The target was a TPM domain-containing protein from the bacterial candidate phyla, and the sequence used may be a single domain of it. Its site was a mostly helical surface where hydrophobic side chains lay among charged ones, many of them acidic.

Target sequence: MKFSGLLLKESLKDESVLDSVKITKTEIWNNVKNAVENQPKNWTAIFFEFEGTEDEADIKAEIMSRALRGLWYLNFSGNEKIYVVFPDNKFYKYQKGDKEKRQEAIDYGLTIGIPQDQLDWGE

The starting design was an 82-residue minibinder that could not be placed reliably on the target.

Starting sequence: SKSPLEQIIETIEEKFGGDVEAFLEYLREKGLEVSEMLRRAIEVVVSFFERNELKSGGGKDFFKLVDARFAEELREILRKLQ

Predicted starting complex, target first:
């Protein structure tokens, strides 16, 4: 099963997690207007892929969660499920189109200080 | 030298016949409870090993990720095997 996702290079306190994914595109986002005081103004967007089972994806989500700095998140998706990964051993895994679970993940991101206009991952 | 995870996978294969649950039960008898996520990771890595998929590609990358992430817990396991 192929998974694809997006993370910001600046969100990682441990970049070694990138050794386990295929980087498909890198973009520099300059002067990000919704960046807050604790975030840099220029972000490096890394689009990535990996292949595996759902068990492998669950493990990778946990490991990526521990590699994130606070106030950041990342996301990746397979065929049917969305993973939204927050710092400190927290991630959401839910069925594409599940608006209740998406809102739960948004609510959690807000509680840890992520601005609402950054909680805008695609499905 | 062999990493902690390499030594553990070899022990599972050589002394427990690839039976991860039997290995984990042995650790419980010695007073060590393995975390749920590491248990799942070990099962995945053993599966890669038995398919001869740890030397290259995704299996190699996954092995390295697990070995690094769980290093402390893996070293504690090795201490119980002595």
């Amino acid at each position: 099963m192929k998974f694809s996702g997006l993370l910001l290079k600046e969100s990682l306190k441990d970049e070694s997690v990138l050794d386990s994914v295929k980087i498909t595109k890198t973009e520099i986002w300059n002067n990000v207007k919704n960046a807050v005081e604790n975030q840099p103004k220029n972000w490096t967007a890394i689009f990535f892929e990996f292949e595996g089972t759902e068990d492998e994806a669950d493990i990778k989500a946990e490991i990526m969660s521990r590699a994130l700095r606070g106030l950041w998140y990342l996301n990746f998706s397979g065929n049917e499920k969305i993973y939204v990964v927050f710092p400190d051993n927290k991630f959401y895994k839910y069925q594409k189109g599940d608006k209740e679970k998406r809102q739960e993940a948004i609510d959690y991101g807000l509680t840890i200080g992520i601005p609402q206009d950054q909680l805008d991952w695609g499905e | 030298s062999k990493s902690p995870l390499e030594q553990i996978i070899e022990t599972i294969e050589e002394k427990f016949g690839g039976d991860v649950e039997a290995f984990l039960e042995y650790l419980r008898e010695k007073g060590l409870e393995v975390s749920e996520m590491l248990r799942r990771a070990i099962e995945v890595v053993v599966s890669f090993f038995e398919r001869n998929e740890l030397k290259s590609g995704g299996g190699k990358d996954f092995f390295k990720l697990v070995d690094a992430r769980f290093a402390e817990e893996l070293r504690e396991i090795l201490r119980k095997l002595q």

Each candidate was made from the incumbent, the best design so far, and compared with it. Every mutation was in the binder. All structures and changes in binding described here were computed, not measured.

## Candidate 1: M37L

With M37L, in helix 3, the predicted affinity of the binder for the target fell. Flexible methionine gave way to branched leucine, but neither design had a dependable pose, so contacts could not explain the drop. The starting design remained the incumbent.

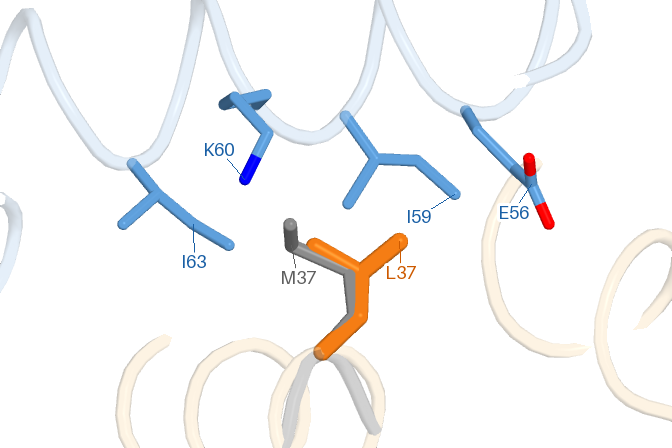
M37L near target E56, I59, K60 and I63, with the old binder laid onto the new pose, the old side chain gray, the new one orange and target residues blue. Only one of the repeated predictions is pictured each time, with dashes for its possible hydrogen bonds; the text goes by what most predictions agree on, which may be fewer bonds.

## Candidate 2: V44I

Adding V44I to helix 3 was expected to make binding little different. Isoleucine enlarged the side chain by one carbon, but the binder's placement stayed uncertain, and the mutation was set aside.

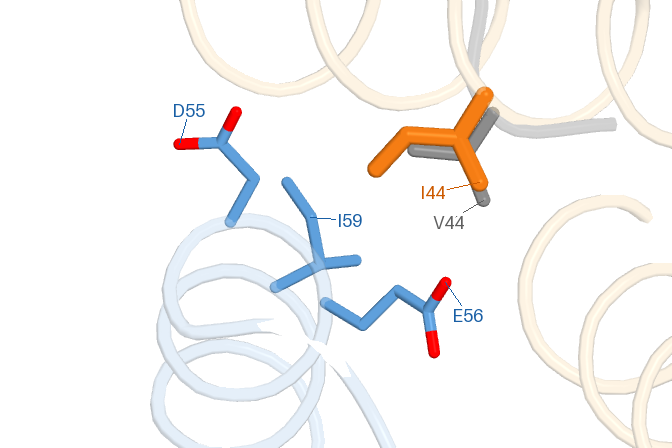
V44I with target D55, E56 and I59.

## Candidate 3: R69W

With R69W, in helix 4, the design likely ranked above the incumbent as a binder. A credible pose appeared, in which W69 lay against target D14, V17, I63, R66 and A67 and made a backbone hydrogen bond to R66. The broad indole ring probably suited this partly hydrophobic patch better than a positive charge beside the target's own arginine. R69W was carried forward.

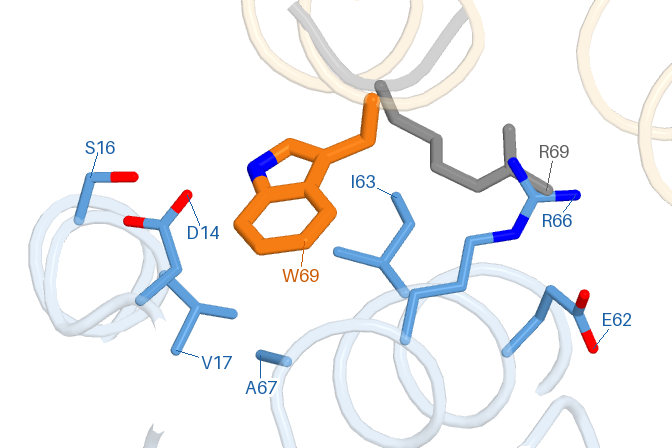
R69W with target D14, V17, I63, R66 and A67.

## Candidate 4: F48L

With F48L, in helix 3, the computed affinity stayed about where it was. Leucine touched target E56 as phenylalanine had, suggesting that the ring was dispensable. Binder R40 traded salt bridges with target D55 and D58 for one with E62, and binder M37 reached target R66, without net benefit. The incumbent stood.

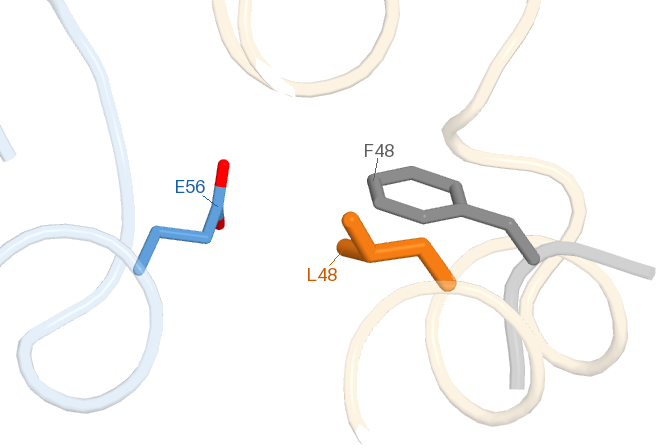
F48L beside target E56.

## Candidate 5: F62L and F70D

Adding F62L and F70D to helix 4 was predicted to make binding far weaker. Binder F62 had rested on target E56 and I59, and binder F70 on target I63 and R66. Without these rings, the pose became unreliable. Either a smaller side chain at 62 or a charge against target I63 could have been responsible, and both mutations were dropped.

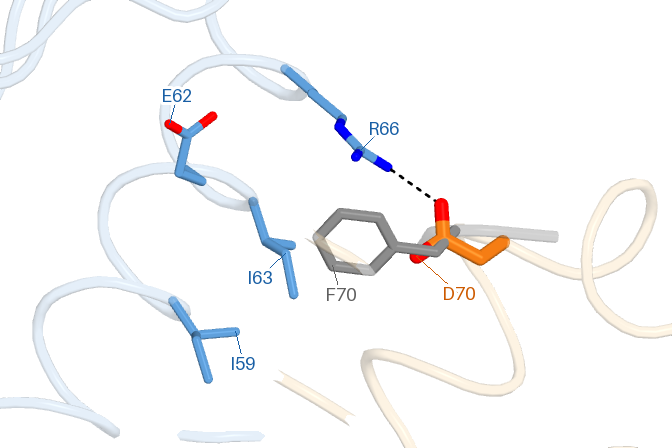
F70D with target I59, E62, I63 and R66.

## Candidate 6: F62H

With F62H, the design likely ranked far below the incumbent as a binder. Histidine retained a ring, but a smaller, more polar one, which perhaps covered target I59 and the carbon stem of E56 poorly. No trustworthy pose remained, and F62 was kept.

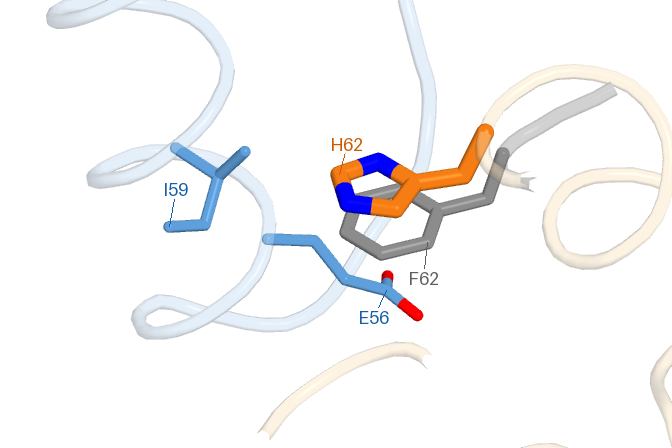
F62H with target E56 and I59.

## Candidate 7: G59H

With G59H, in helix 4, the modelled affinity rose. Glycine had made no consistent contact, whereas histidine leaned on target E56 and hydrogen-bonded to it. The pose also shifted: binder M37 met target I63 and R66, and binder R40 left target D55 and D58 to pair with E62. Giving an acidic side chain a polar partner plausibly helped, as the shift may have. G59H joined the incumbent.

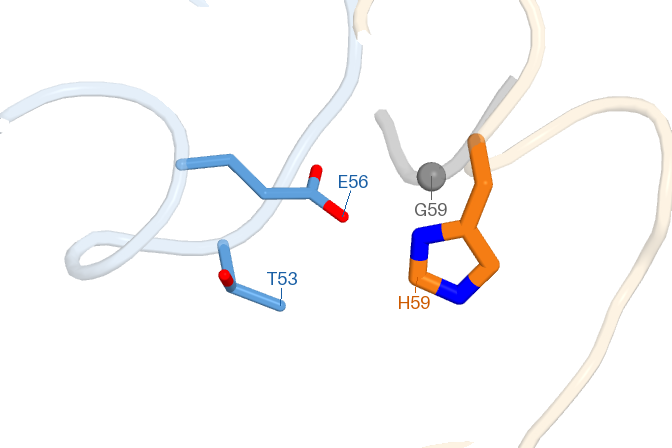
G59H with target T53 and E56, the old binder laid onto the new pose.

## Candidate 8: F48R and F62K

Adding F48R and F62K was expected to weaken binding greatly. Binder F48 had touched target T53 and E56, and binder F62 had covered target E56 and I59. Although positive charges can complement an acidic surface, the binder lost its defined placement, perhaps for want of nonpolar packing. The pair was discarded.

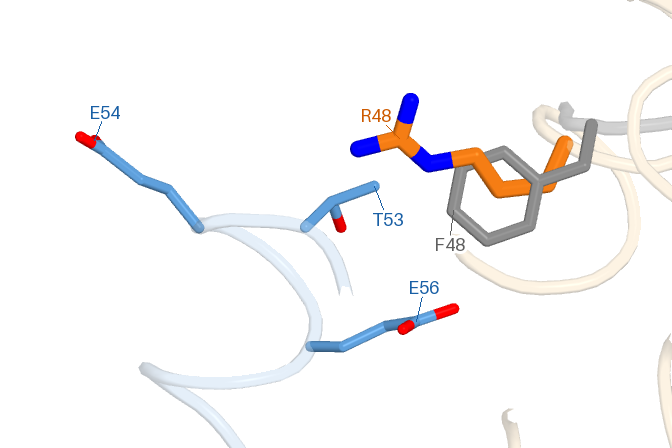
F48R with target T53, E54 and E56, the variant laid onto the earlier pose.

## Candidate 9: F62W

With F62W, the design was predicted to rank far below the incumbent. Tryptophan was aromatic too, yet the packing on target E56 and I59 gave way to an uncertain pose. The larger ring may not have fitted the available space. The incumbent was unchanged.

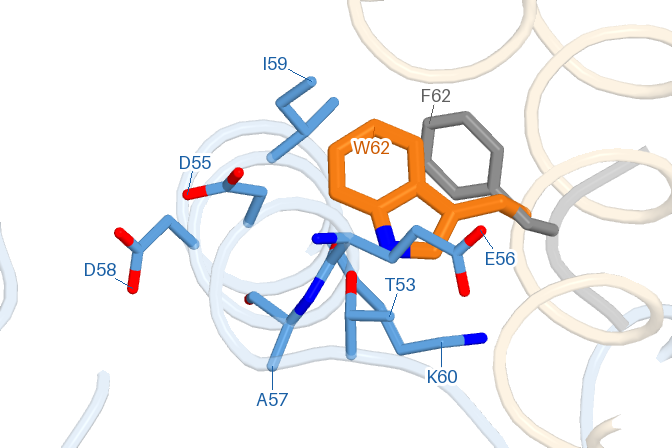
F62W with target D55, E56, I59 and K60, the variant laid onto the earlier pose.

## Candidate 10: M37L

With M37L, now tried alongside W69 and H59, the predicted affinity rose. Leucine kept methionine's contacts with target E62 and R66 and gave up I63, so contacts alone did not explain the gain. Its less flexible side chain may have paid off only once the binder had a settled pose. M37L was adopted, showing that a rejected mutation can deserve another test in a new background.

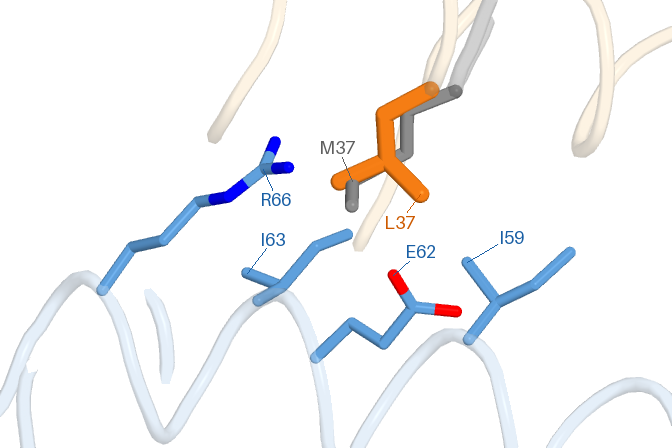
M37L with target I59, E62, I63 and R66.

## Candidate 11: F62N

Adding F62N was computed to make binding much weaker. Asparagine hydrogen-bonded to target E56, K60 and the backbone of E51, but no longer covered target I59. Binder R40 also switched from target E62 to D58. Polar groups must shed water to pair up, and the new bonds apparently could not repay the lost hydrophobic packing. F62 stayed.

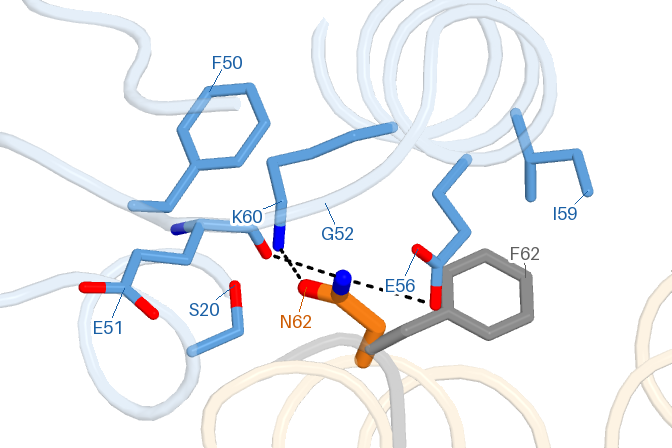
F62N with target E51, E56, I59 and K60.

## Candidate 12: V44I and F48L

With V44I and F48L together, the design likely outranked the incumbent as a binder. Binder V44 had touched target D55 and I59, while I44 touched D55 and E56. Binder L48 lost target T53 and only grazed E56, and binder D61 lost its contacts with target S20, F50 and E51.

Each mutation had been roughly neutral alone, in earlier backgrounds. Growing one side chain while shrinking its neighbor a helical turn away may have improved the fit, but neither could be credited separately. Both were carried forward.

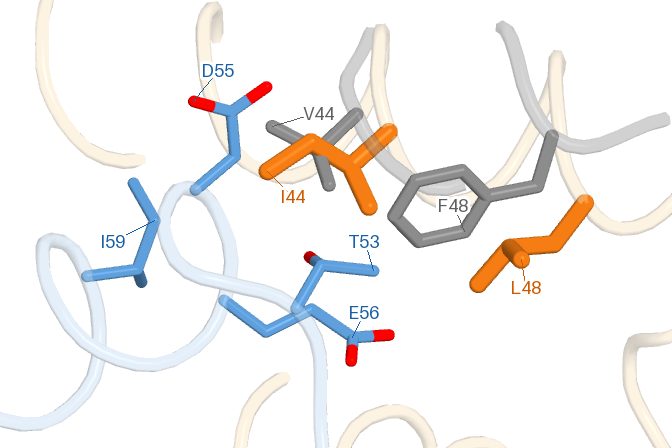
V44I and F48L with target T53, D55, E56 and I59.

## Candidate 13: L65Y

With L65Y, in helix 4, the modelled affinity fell sharply. Leucine had nestled against target S20, K60 and I63. Tyrosine exchanged K60 for V17, while binder W69 lost its packing on target R66 and A67. The bulkier ring probably disturbed the neighboring tryptophan, and L65 was retained.

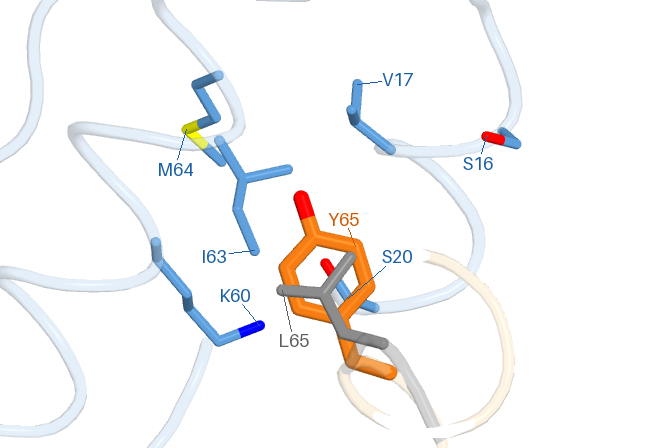
L65Y with target V17, S20, K60 and I63.

## Candidate 14: L37I and R40L

Adding L37I and R40L to helix 3 was expected to make binding weaker. Binder I37 met target I59, E62 and R66, just as L37 did in the incumbent. Binder L40 still touched target I59 but could not form arginine's salt bridge with E62. That loss was a plausible cause, though neither mutation was tested alone. The incumbent held.

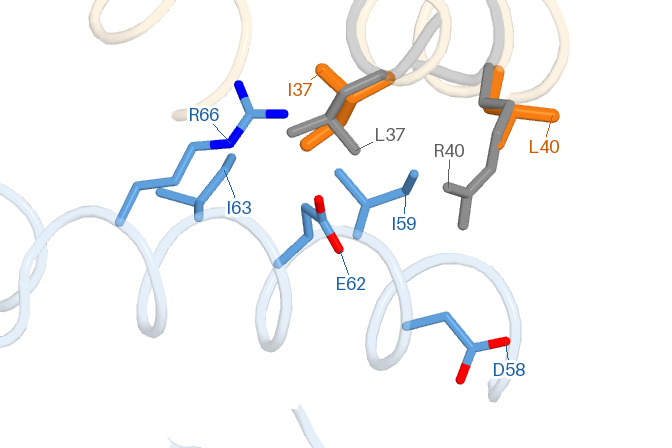
L37I and R40L with target I59, E62 and R66.

## Candidate 15: F62M

With F62M, the design likely ranked far beneath the incumbent as a binder. Methionine preserved the contacts with target E56 and I59, although binder L65 lost target K60. So small a change hardly explained so large a drop, but a flexible chain may have filled the space less well than a flat ring. The mutation was rejected.

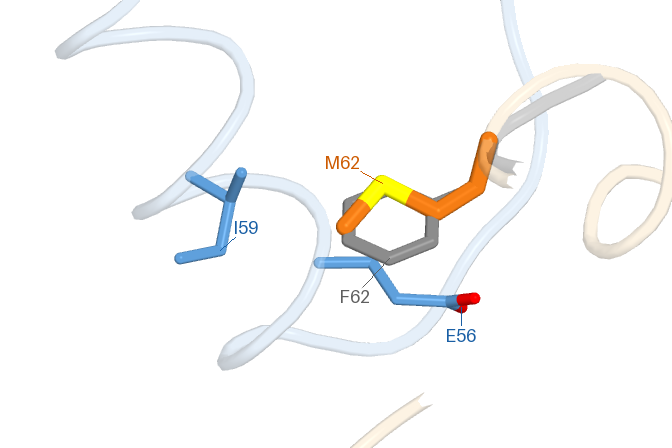
F62M with target E56 and I59.

## Candidate 16: H59N and F62K

With H59N and F62K, the predicted affinity fell steeply. The pair replaced the histidine that bonded to target E56 and put a charge where a ring had covered target I59, leaving no reliable pose. Earlier results at binder position 62 cast suspicion on F62K, but its share could not be isolated. Neither was kept.

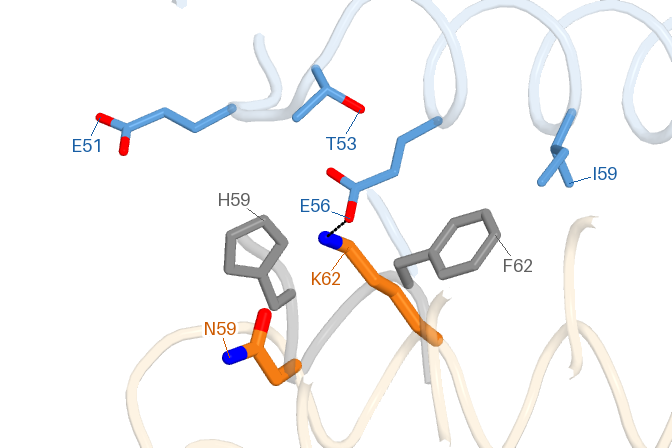
H59N and F62K with target E51, T53, E56 and I59.

## The final design

The best design overall was candidate 12, carrying M37L, V44I, F48L, G59H and R69W. It ranked far above the start in predicted binding, with a confidently modelled interface.

Final sequence: SKSPLEQIIETIEEKFGGDVEAFLEYLREKGLEVSELLRRAIEIVVSLFERNELKSGGHKDFFKLVDAWFAEELREILRKLQ

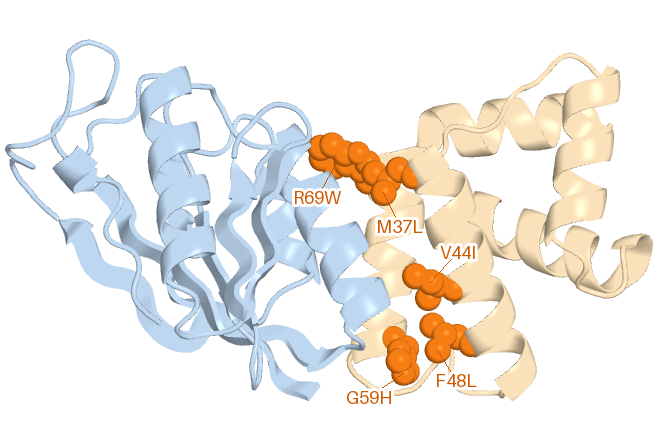
The whole final complex, with the target pale blue, the binder pale orange and side chains that differ from the start as orange spheres.

The predictions favored an interface carried by binder helices 3 and 4. On helix 4, they favored a large aromatic at 69 against target V17, I63, R66 and A67, a compact leucine at 65 against target S20, K60 and I63, phenylalanine at 62 over target E56 and I59, and histidine at 59 bonding to target E56. On helix 3, they favored leucine at 37, isoleucine at 44 together with leucine at 48, and probably a positive side chain at 40 to pair with target E62.

They disfavored a bulky tyrosine at binder position 65 and, most consistently, every replacement tried for binder F62, whether polar, charged, aliphatic or another aromatic. That position appeared to need the size, shape and nonpolar face of a phenyl ring.